Client: The target is a bacterial Knr4/Smi1-like domain-containing protein: MNMNDLNEAFQLINDFGGDFEGEKDIALIEKAESALNLKFPPSYRVFLKTLGCGDIEGLEFYGLIDDNFESSSVPNAIWLTLHERKASGLPNHLVLIYGLDDGTFYAVDTKTTGLDGENPIVRYGANGVAEKVADSFGSFLLSELKTVL

The starting design is a 79-residue minibinder: SARELAEAEAELRRLAFGAGKIPLRPLVQAIERLLAQLNAIEEDNEEEREDKRDLREQIESQLEYQQRRLARQEERERQ

Structure prediction before any mutation:
Amino acid sequence: MNMNDLNEAFQLINDFGGDFEGEKDIALIEKAESALNLKFPPSYRVFLKTLGCGDIEGLEFYGLIDDNFESSSVPNAIWLTLHERKASGLPNHLVLIYGLDDGTFYAVDTKTTGLDGENPIVRYGANGVAEKVADSFGSFLLSELKTVL
Amino acid sequence: SARELAEAEAELRRLAFGAGKIPLRPLVQAIERLLAQLNAIEEDNEEEREDKRDLREQIESQLEYQQRRLARQEERERQ
């Protein structure tokens, strides 16, 4: 089910273009998981492996660039997540994947795992974790793309 | 000074957050100007020297990223 949403999202990206970093190898993804001390859910892992990070129609999705996690910037999700853990007390189970105009973020919440192995996407801001916005990264990506395509 | 370094860091975050929403060539040029501005900031102590070096690396990382995006855009336009 959730991989179906990711695959549909990938088809939309293929059809409408966008600008993504491109394929990342498994070793880099494993380094990222080690740096964050958590495991990425399946749909986010496939997104990282296939597209890395990038933007389409004004939407920017954070992910992987390279193994520079300490001296990087957005859209490097690993750098951003580590930076916010230190700077604002971001909980260690969150991975920041999208920034909103009001300064809040969408994040993968690795503390909760559904039956399909996916983690929900939540909104995170000054008052902590607010609402769940999607059951998985794949569903989140598809939902966001449908707002602009 | 520490204030100037903080202002440069804020500008980098603003430019990086706005990426994907503004044209690439002006974005790359703004990052280049920010790097030049950073290099001109005087450090008053060792902590500021370290902060400046760290910020320079972040700006250079962002510049490389946006330059790759610009190169891909230019290649698409040639086709």
């Amino acid at each position: 089910m959730n991989m179906n949403d990711l695959n549909e999202a990938f088809q939309l990206i293929n059809d409408f273009g966008g600008d993504f970093e491109g394929e990342k190898d498994i070793a880099l993804i494993e380094k990222a998981e080690s740096a964050l001390n958590l495991k990425f859910p399946p749909s986010y892992r496939v997104f990282l492996k296939t597209l890395g990070c990038g933007d389409i129609e004004g939407l920017e999705f954070y992910g992987l660039i390279d193994d520079n996690f300490e001296s990087s910037s957005v859209p490097n999700a690993i750098w951003l997540t580590l930076h916010e853990r230190k700077a604002s007390g971001l909980p260690n189970h969150l991975v920041l994947i999208y920034g909103l105009d009001d300064g809040t973020f969408y994040a993968v919440d690795t503390k909760t795992t559904g039956l399909d192995g996916e983690n929900p996407i939540v909104r995170y801001g000054a008052n902590g974790v607010a609402e769940k916005v999607a059951d998985s990264f794949g569903s989140f990506l598809l939902s966001e793309l449908k707002t602009v395509l | 000074s520490a204030r100037e370094l903080a202002e440069a860091e804020a500008e980098l975050r603003r430019l990086a957050f706005g990426a994907g929403k503004i044209p690439l060539r002006p974005l790359v040029q703004a990052i280049e100007r920010l790097l030049a501005q950073l290099n001109a900031i005087e450090e008053d102590n060792e902590e500021e020297r370290e902060d400046k070096r760290d910020l320079r690396e972040q700006i250079e990382s962002q510049l490389e990223y946006q330059q790759r995006r610009l190169a891909r855009q230019e290649e698409r336009e040639r086709q």

Consultant: All structures and binding effects here are predicted rather than measured, so experiments could disagree.

Client: What does E57L/S61L, in the binder's third helix, do?

Consultant: It ranks about the same as the start, which remains the running best. Binder Glu57 and Ser61 hydrogen-bond to target Ser71 and Ser72, respectively, and leucine side chains cannot. Leu57 still rests against Ser71, while Leu61 only grazes those serines. Binder Phe17 gains contact with target Val74, which may offset the losses.

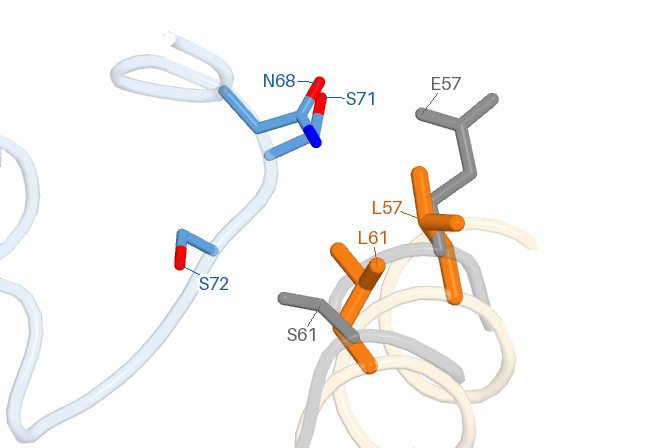
E57L/S61L near target Asn68, Ser71 and Ser72, with old side chains gray, new ones orange and target residues blue. These views use one predicted model apiece and draw its polar contacts as dashes; the text goes by what most predictions agree on, which may be fewer bonds.

Client: And Q58R, on the same helix?

Consultant: That change is predicted to stabilize the complex. Binder Gln58 lies against target Trp79. Arginine keeps that contact, reaches target Ser71 and Ser72, and hydrogen-bonds to the Ser72 backbone, so its extra length probably helps. Elsewhere, binder Phe17 picks up target Val74, while binder Arg69 loses its salt bridge to target Asp19. This candidate becomes the running best.

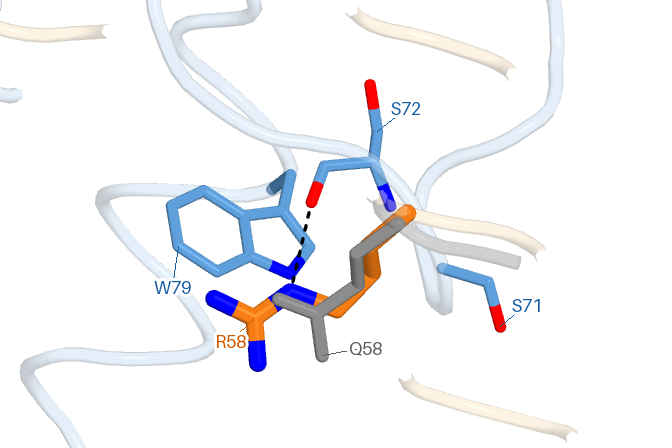
Q58R with target Ser71, Ser72 and Trp79.

Client: What happens on adding G20S, in the loop after the binder's first helix?

Consultant: The modelled interaction gets stronger, and G20S joins Q58R in the running best. Glycine, having no side chain, hardly meets target Gly58. Serine nestles against target Asp55, Gly58 and Glu60 and hydrogen-bonds to the Gly58 backbone, suggesting that a small polar group suits this spot. Next door, binder Lys21 trades its salt bridge with target Asp101 for a hydrogen bond to the same backbone.

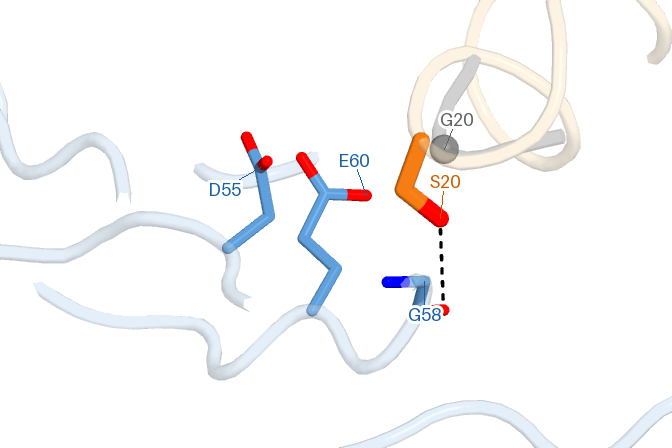
G20S with target Asp55, Gly58 and Glu60.

Client: How about R58Q/Q62L, restoring one glutamine in the third helix and replacing another?

Consultant: The pair ranks better, so the running best now carries G20S/Q62L. Back as glutamine, binder position 58 keeps only target Trp79. Binder Gln62 hydrogen-bonds to target Ser73 and the Val74 backbone, whereas Leu62 holds Ser73 through a backbone hydrogen bond.

On the binder's first helix, Ala16 now meets target Val74, and Phe17 adds target Tyr62 and Leu80. Better nonpolar packing may explain the gain. Since Q58R helps on the starting design, leucine is the likelier contributor, but no candidate isolates it.

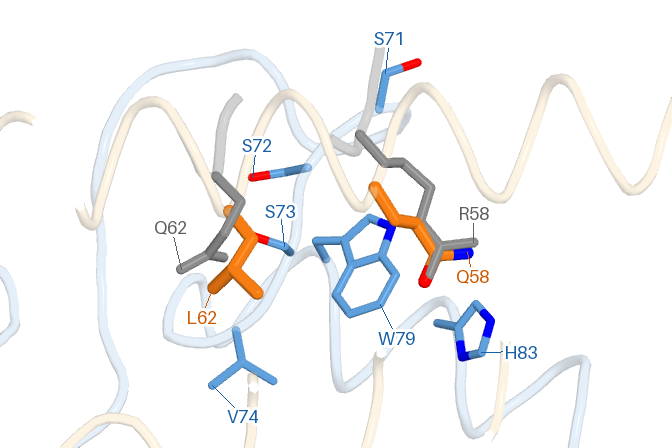
R58Q/Q62L with target Ser71, Ser72, Ser73, Val74, Trp79 and His83.

Client: Does reversing a third-helix charge with E57R matter?

Consultant: The ranking hardly moves, and the running best stands. Arginine still touches target Ser71 but lacks the glutamate's hydrogen bond, and binder Ser61 loses its bond to target Ser72. Those particular bonds appear to be dispensable.

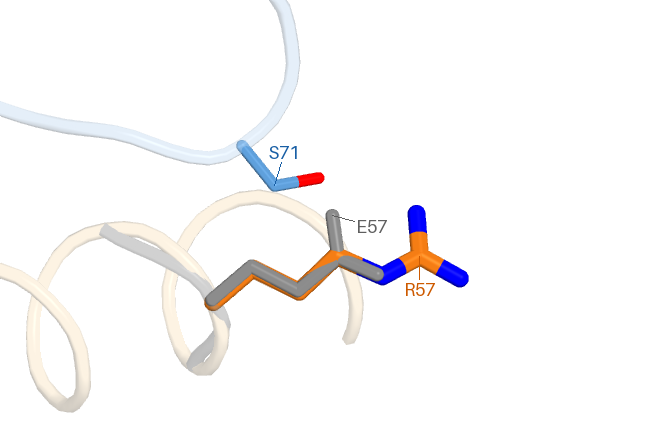
E57R beside target Ser71.

Client: What about a shorter side chain there, E57T?

Consultant: The modelled interaction is essentially unchanged, so Glu57 stays. Threonine contacts target Ser71 without hydrogen-bonding to it, while binder Ser61 switches a bond from target Ser72 to the Ser71 backbone. This serine-rich target loop seems to offer alternative partners.

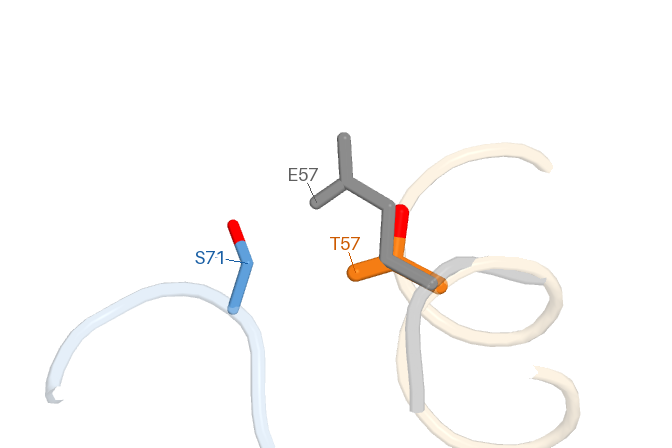
E57T beside target Ser71.

Client: How does A19I, at the end of the first helix, fare?

Consultant: It ranks worse and is dropped. Binder Ala19 has no lasting contact with the target, whereas isoleucine presses against target Asp55 and Glu60. A greasy group is probably a poor neighbor for carboxylates, which prefer water or polar partners.

Binder Ala16 also loses target Val74, and binder Phe17 loses target Leu80. Binder Lys21 swaps its bond to target Gly58 for the Asp101 salt bridge, and binder Ser61 gains a bond to the target's Ser73 backbone, apparently without making up the difference.

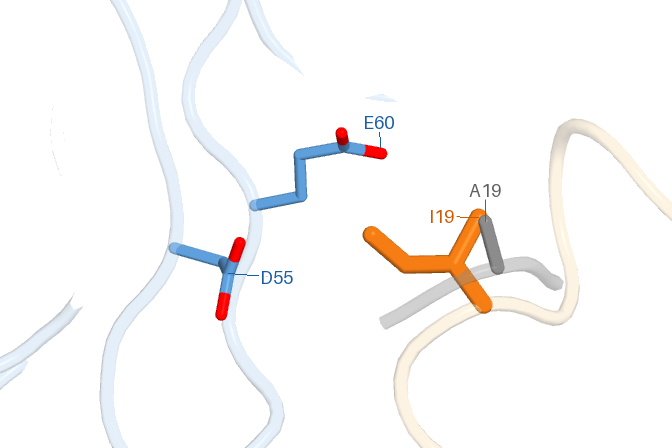
A19I with target Asp55 and Glu60.

Client: What follows from R69Y, farther along the third helix?

Consultant: It is predicted to destabilize the complex greatly, so Arg69 stays. The arginine forms a salt bridge with target Asp55. Tyrosine leans on target Asp19 and hydrogen-bonds to the Glu21 backbone, but brings no positive charge to this acidic patch, which is the likely problem. Binder Glu57 also lets go of target Ser71, and binder Ser61 loses its bond to target Ser72.

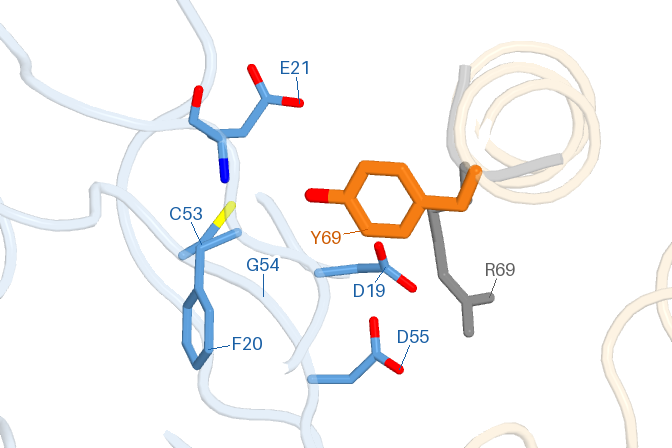
R69Y with target Asp19, Phe20, Glu21, Cys53, Gly54 and Asp55.

Client: And K21R, in the binder's loop?

Consultant: This candidate comes out about level with the running best and is not kept. Both side chains lie against target Gly58, but lysine hydrogen-bonds to its backbone, while arginine forms a salt bridge with target Asp101. It looks like an even trade.

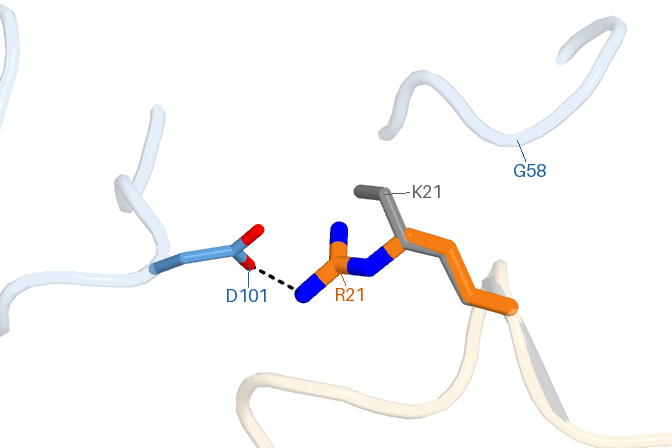
K21R with target Gly58 and Asp101.

Client: What does R72D do in the third helix?

Consultant: The modelled interaction gets far weaker, and the change is rejected. Binder Arg72 forms salt bridges with target Asp19 and Glu21. Aspartate would remove them and set a negative charge near those acids. Repulsion is plausible, but the candidate cannot be placed reliably on the target, so its contacts are unknown.

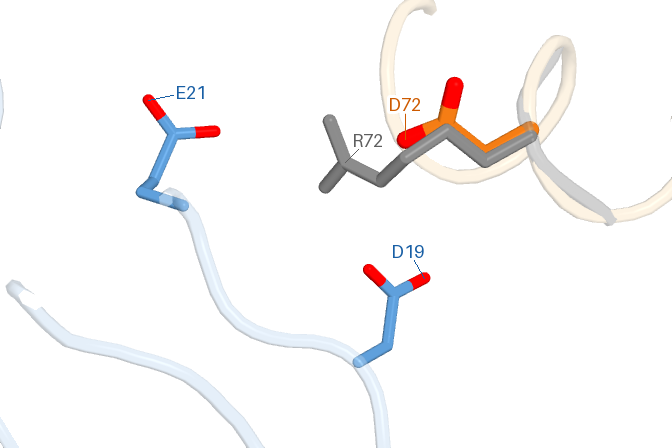
R72D laid onto the running best's pose, near target Asp19 and Glu21.

Client: How does L62F, in the middle of that helix, compare?

Consultant: It ranks worse, so Leu62 remains. Phenylalanine keeps the backbone hydrogen bond with target Ser73 and adds packing against that residue, but binder Phe17 loses target Leu80. The bulkier ring may disturb the fit of the first helix.

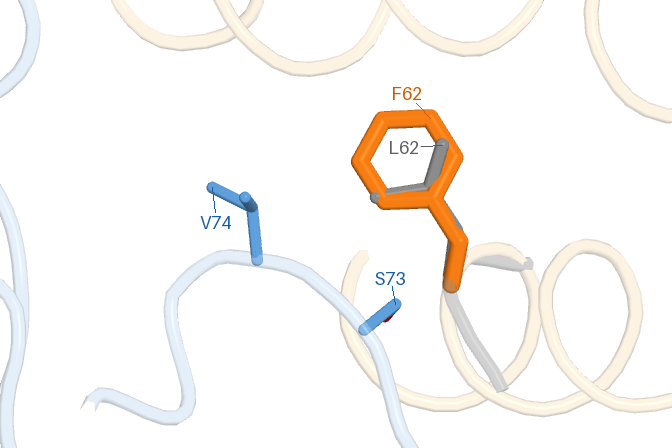
L62F with target Ser73 and Val74.

Client: What about its neighbor, with S61L alone this time?

Consultant: The change is predicted to destabilize the complex and is left out. In the running best, binder Ser61 hydrogen-bonds to target Ser72 and Ser73; leucine simply rests against Ser71 and Ser72. Binder Leu62 gains contact with Ser73, but binder Glu57, Gln58 and Tyr65 lose their packing with target Ser71, Trp79 and Cys53, respectively. Since E57L/S61L is neutral on the starting design, the cost seems to depend on the surrounding residues.

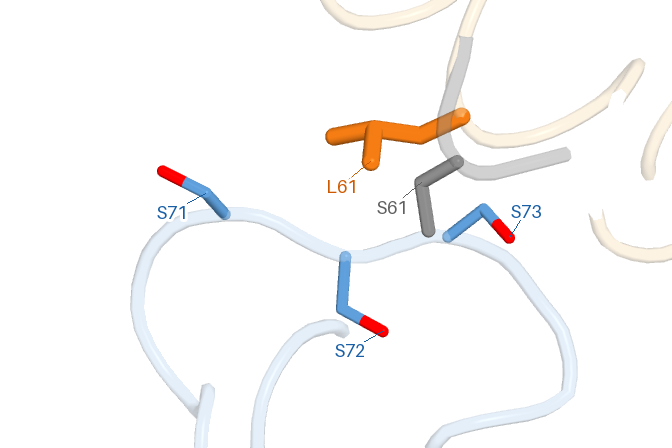
S61L with target Ser71, Ser72 and Ser73.

Client: Back at binder position 72, what is the effect of R72Y?

Consultant: This candidate ranks far worse, and Arg72 stays. There is no trustworthy bound arrangement from which to read the tyrosine's contacts. Being uncharged, it cannot replace the salt bridges to target Asp19 and Glu21. Together with R72D, this suggests that losing the arginine is costly even without added repulsion.

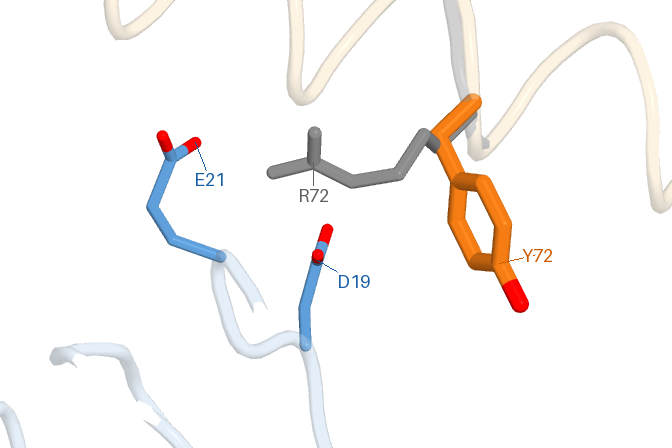
R72Y laid onto the running best's pose, near target Asp19 and Glu21.

Client: And E57K, earlier in the third helix?

Consultant: Predicted stability is about the same, leaving the running best in place. Lysine keeps the contact with target Ser71 and gives up the hydrogen bond. As with arginine and threonine, neither that bond nor the negative charge seems to matter much.

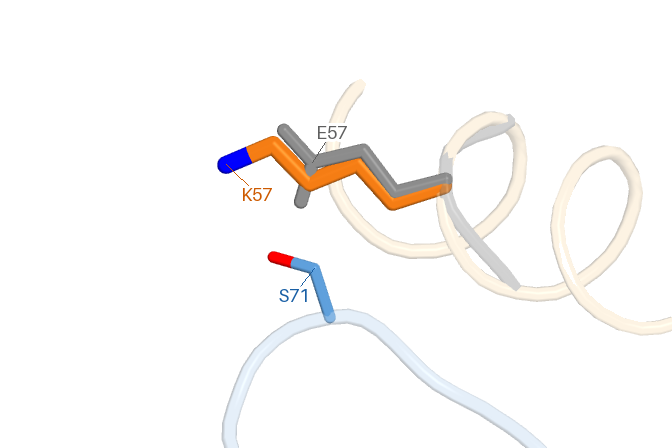
E57K beside target Ser71.

Client: What comes of R68Y/R69L, adjacent changes on that helix?

Consultant: Together they are predicted to destabilize the complex severely, and neither is kept. Binder Arg68 and Arg69 pair with target Glu21 and Asp55, respectively. Uncharged replacements cannot form those salt bridges, and the candidate's placement is too uncertain to describe new contacts. Lost charge pairing is the probable cause, though Arg68's share cannot be separated out.

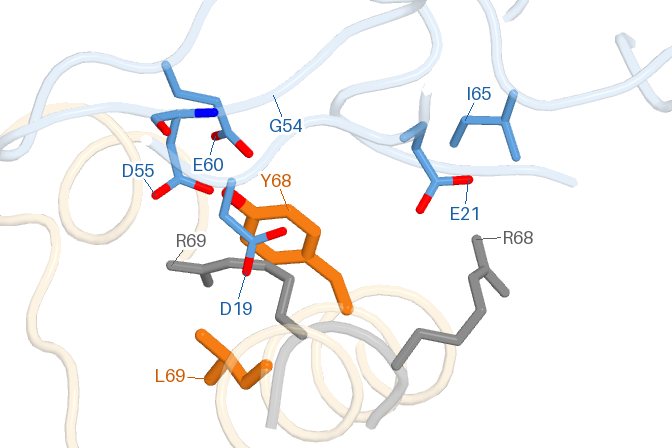
R68Y/R69L laid onto the running best's pose, near target Asp19, Glu21, Gly54, Asp55, Glu60 and Ile65.

Client: How does A16V, in the first helix, turn out?

Consultant: The modelled interaction gets weaker, so Ala16 is retained. Valine touches target Val74 as alanine does, but neighboring binder Phe17 loses target Tyr62, Val74 and Leu80, gaining only Gly99. The branched side chain may nudge that ring off its hydrophobic patch.

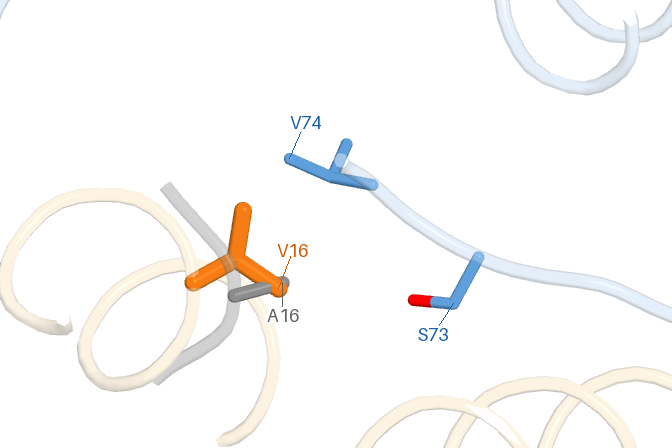
A16V with target Ser73 and Val74.

Client: And A16L/E57L, spanning the first and third helices?

Consultant: The pair ranks worse and is set aside. Binder Leu16 still meets target Val74, and binder Leu57 touches target Ser71 without the glutamate's hydrogen bond. Binder Lys21 gains a salt bridge to target Asp101, while binder Arg76 loses its bridge to target Asp19. Given A16V and the tolerance at position 57, bulk at 16 is the likelier cause, although A16L never appears alone.

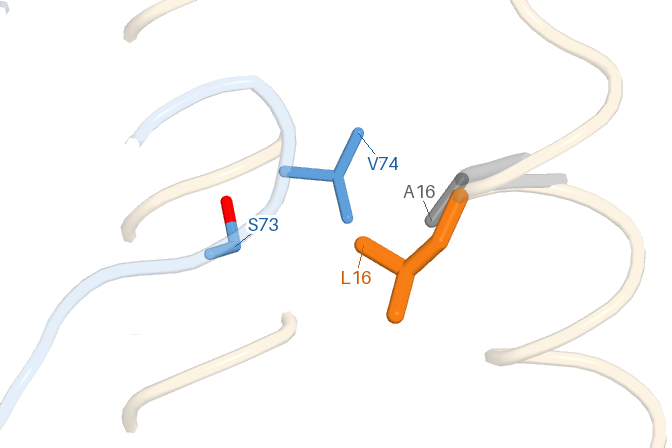
The A16L change of A16L/E57L, with target Ser73 and Val74.

Client: Which candidate is best overall?

Consultant: The one carrying G20S/Q62L, which ranks far better than the start and has a confidently predicted interface: SARELAEAEAELRRLAFGASKIPLRPLVQAIERLLAQLNAIEEDNEEEREDKRDLREQIESLLEYQQRRLARQEERERQ

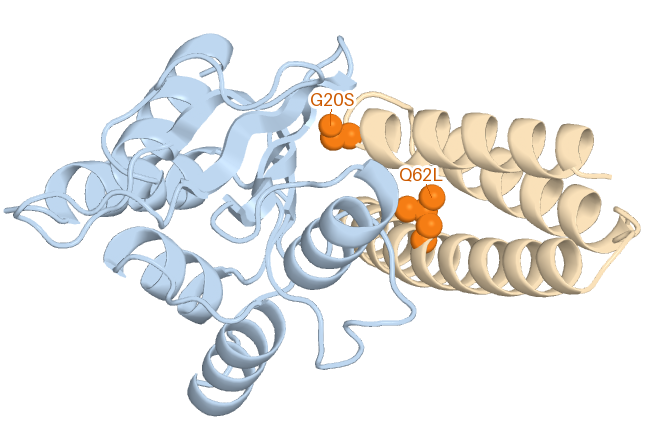
The whole final complex, with the target pale blue, the binder pale orange and the G20S/Q62L side chains as orange spheres.

Client: So what does this target want from a binder?

Consultant: Most clearly, the predictions favor positive charge along the binder's third helix, where Arg68, Arg69, Arg72 and Arg76 face target Asp19, Glu21 and Asp55. Every candidate that replaces Arg69 or Arg72, whether with an acidic or an uncharged residue, ranks far worse.

They also favor keeping the binder's aromatic Phe17 seated against target Tyr62, Val74, Leu80 and Phe105, with a small alanine at binder position 16 and leucine at 62. Small polar serines suit binder positions 20 and 61, bonding to the target's Gly58 backbone and its serine-rich loop, respectively.

Binder Tyr65 lies against target Glu21, Cys53, Ile65 and Pro75, and binder Arg13 pairs with target Glu84, though no candidate tests either. Binder position 57 tolerates varied side chains, 21 accepts lysine or arginine, and 58 reaches target Trp79 as glutamine or arginine.

Besides removing the charges that face the acidic patch, the predictions disfavor extra hydrophobic bulk at positions 16, 19, 61 and 62 of the best design, where a larger side chain touches the target but contacts elsewhere are lost.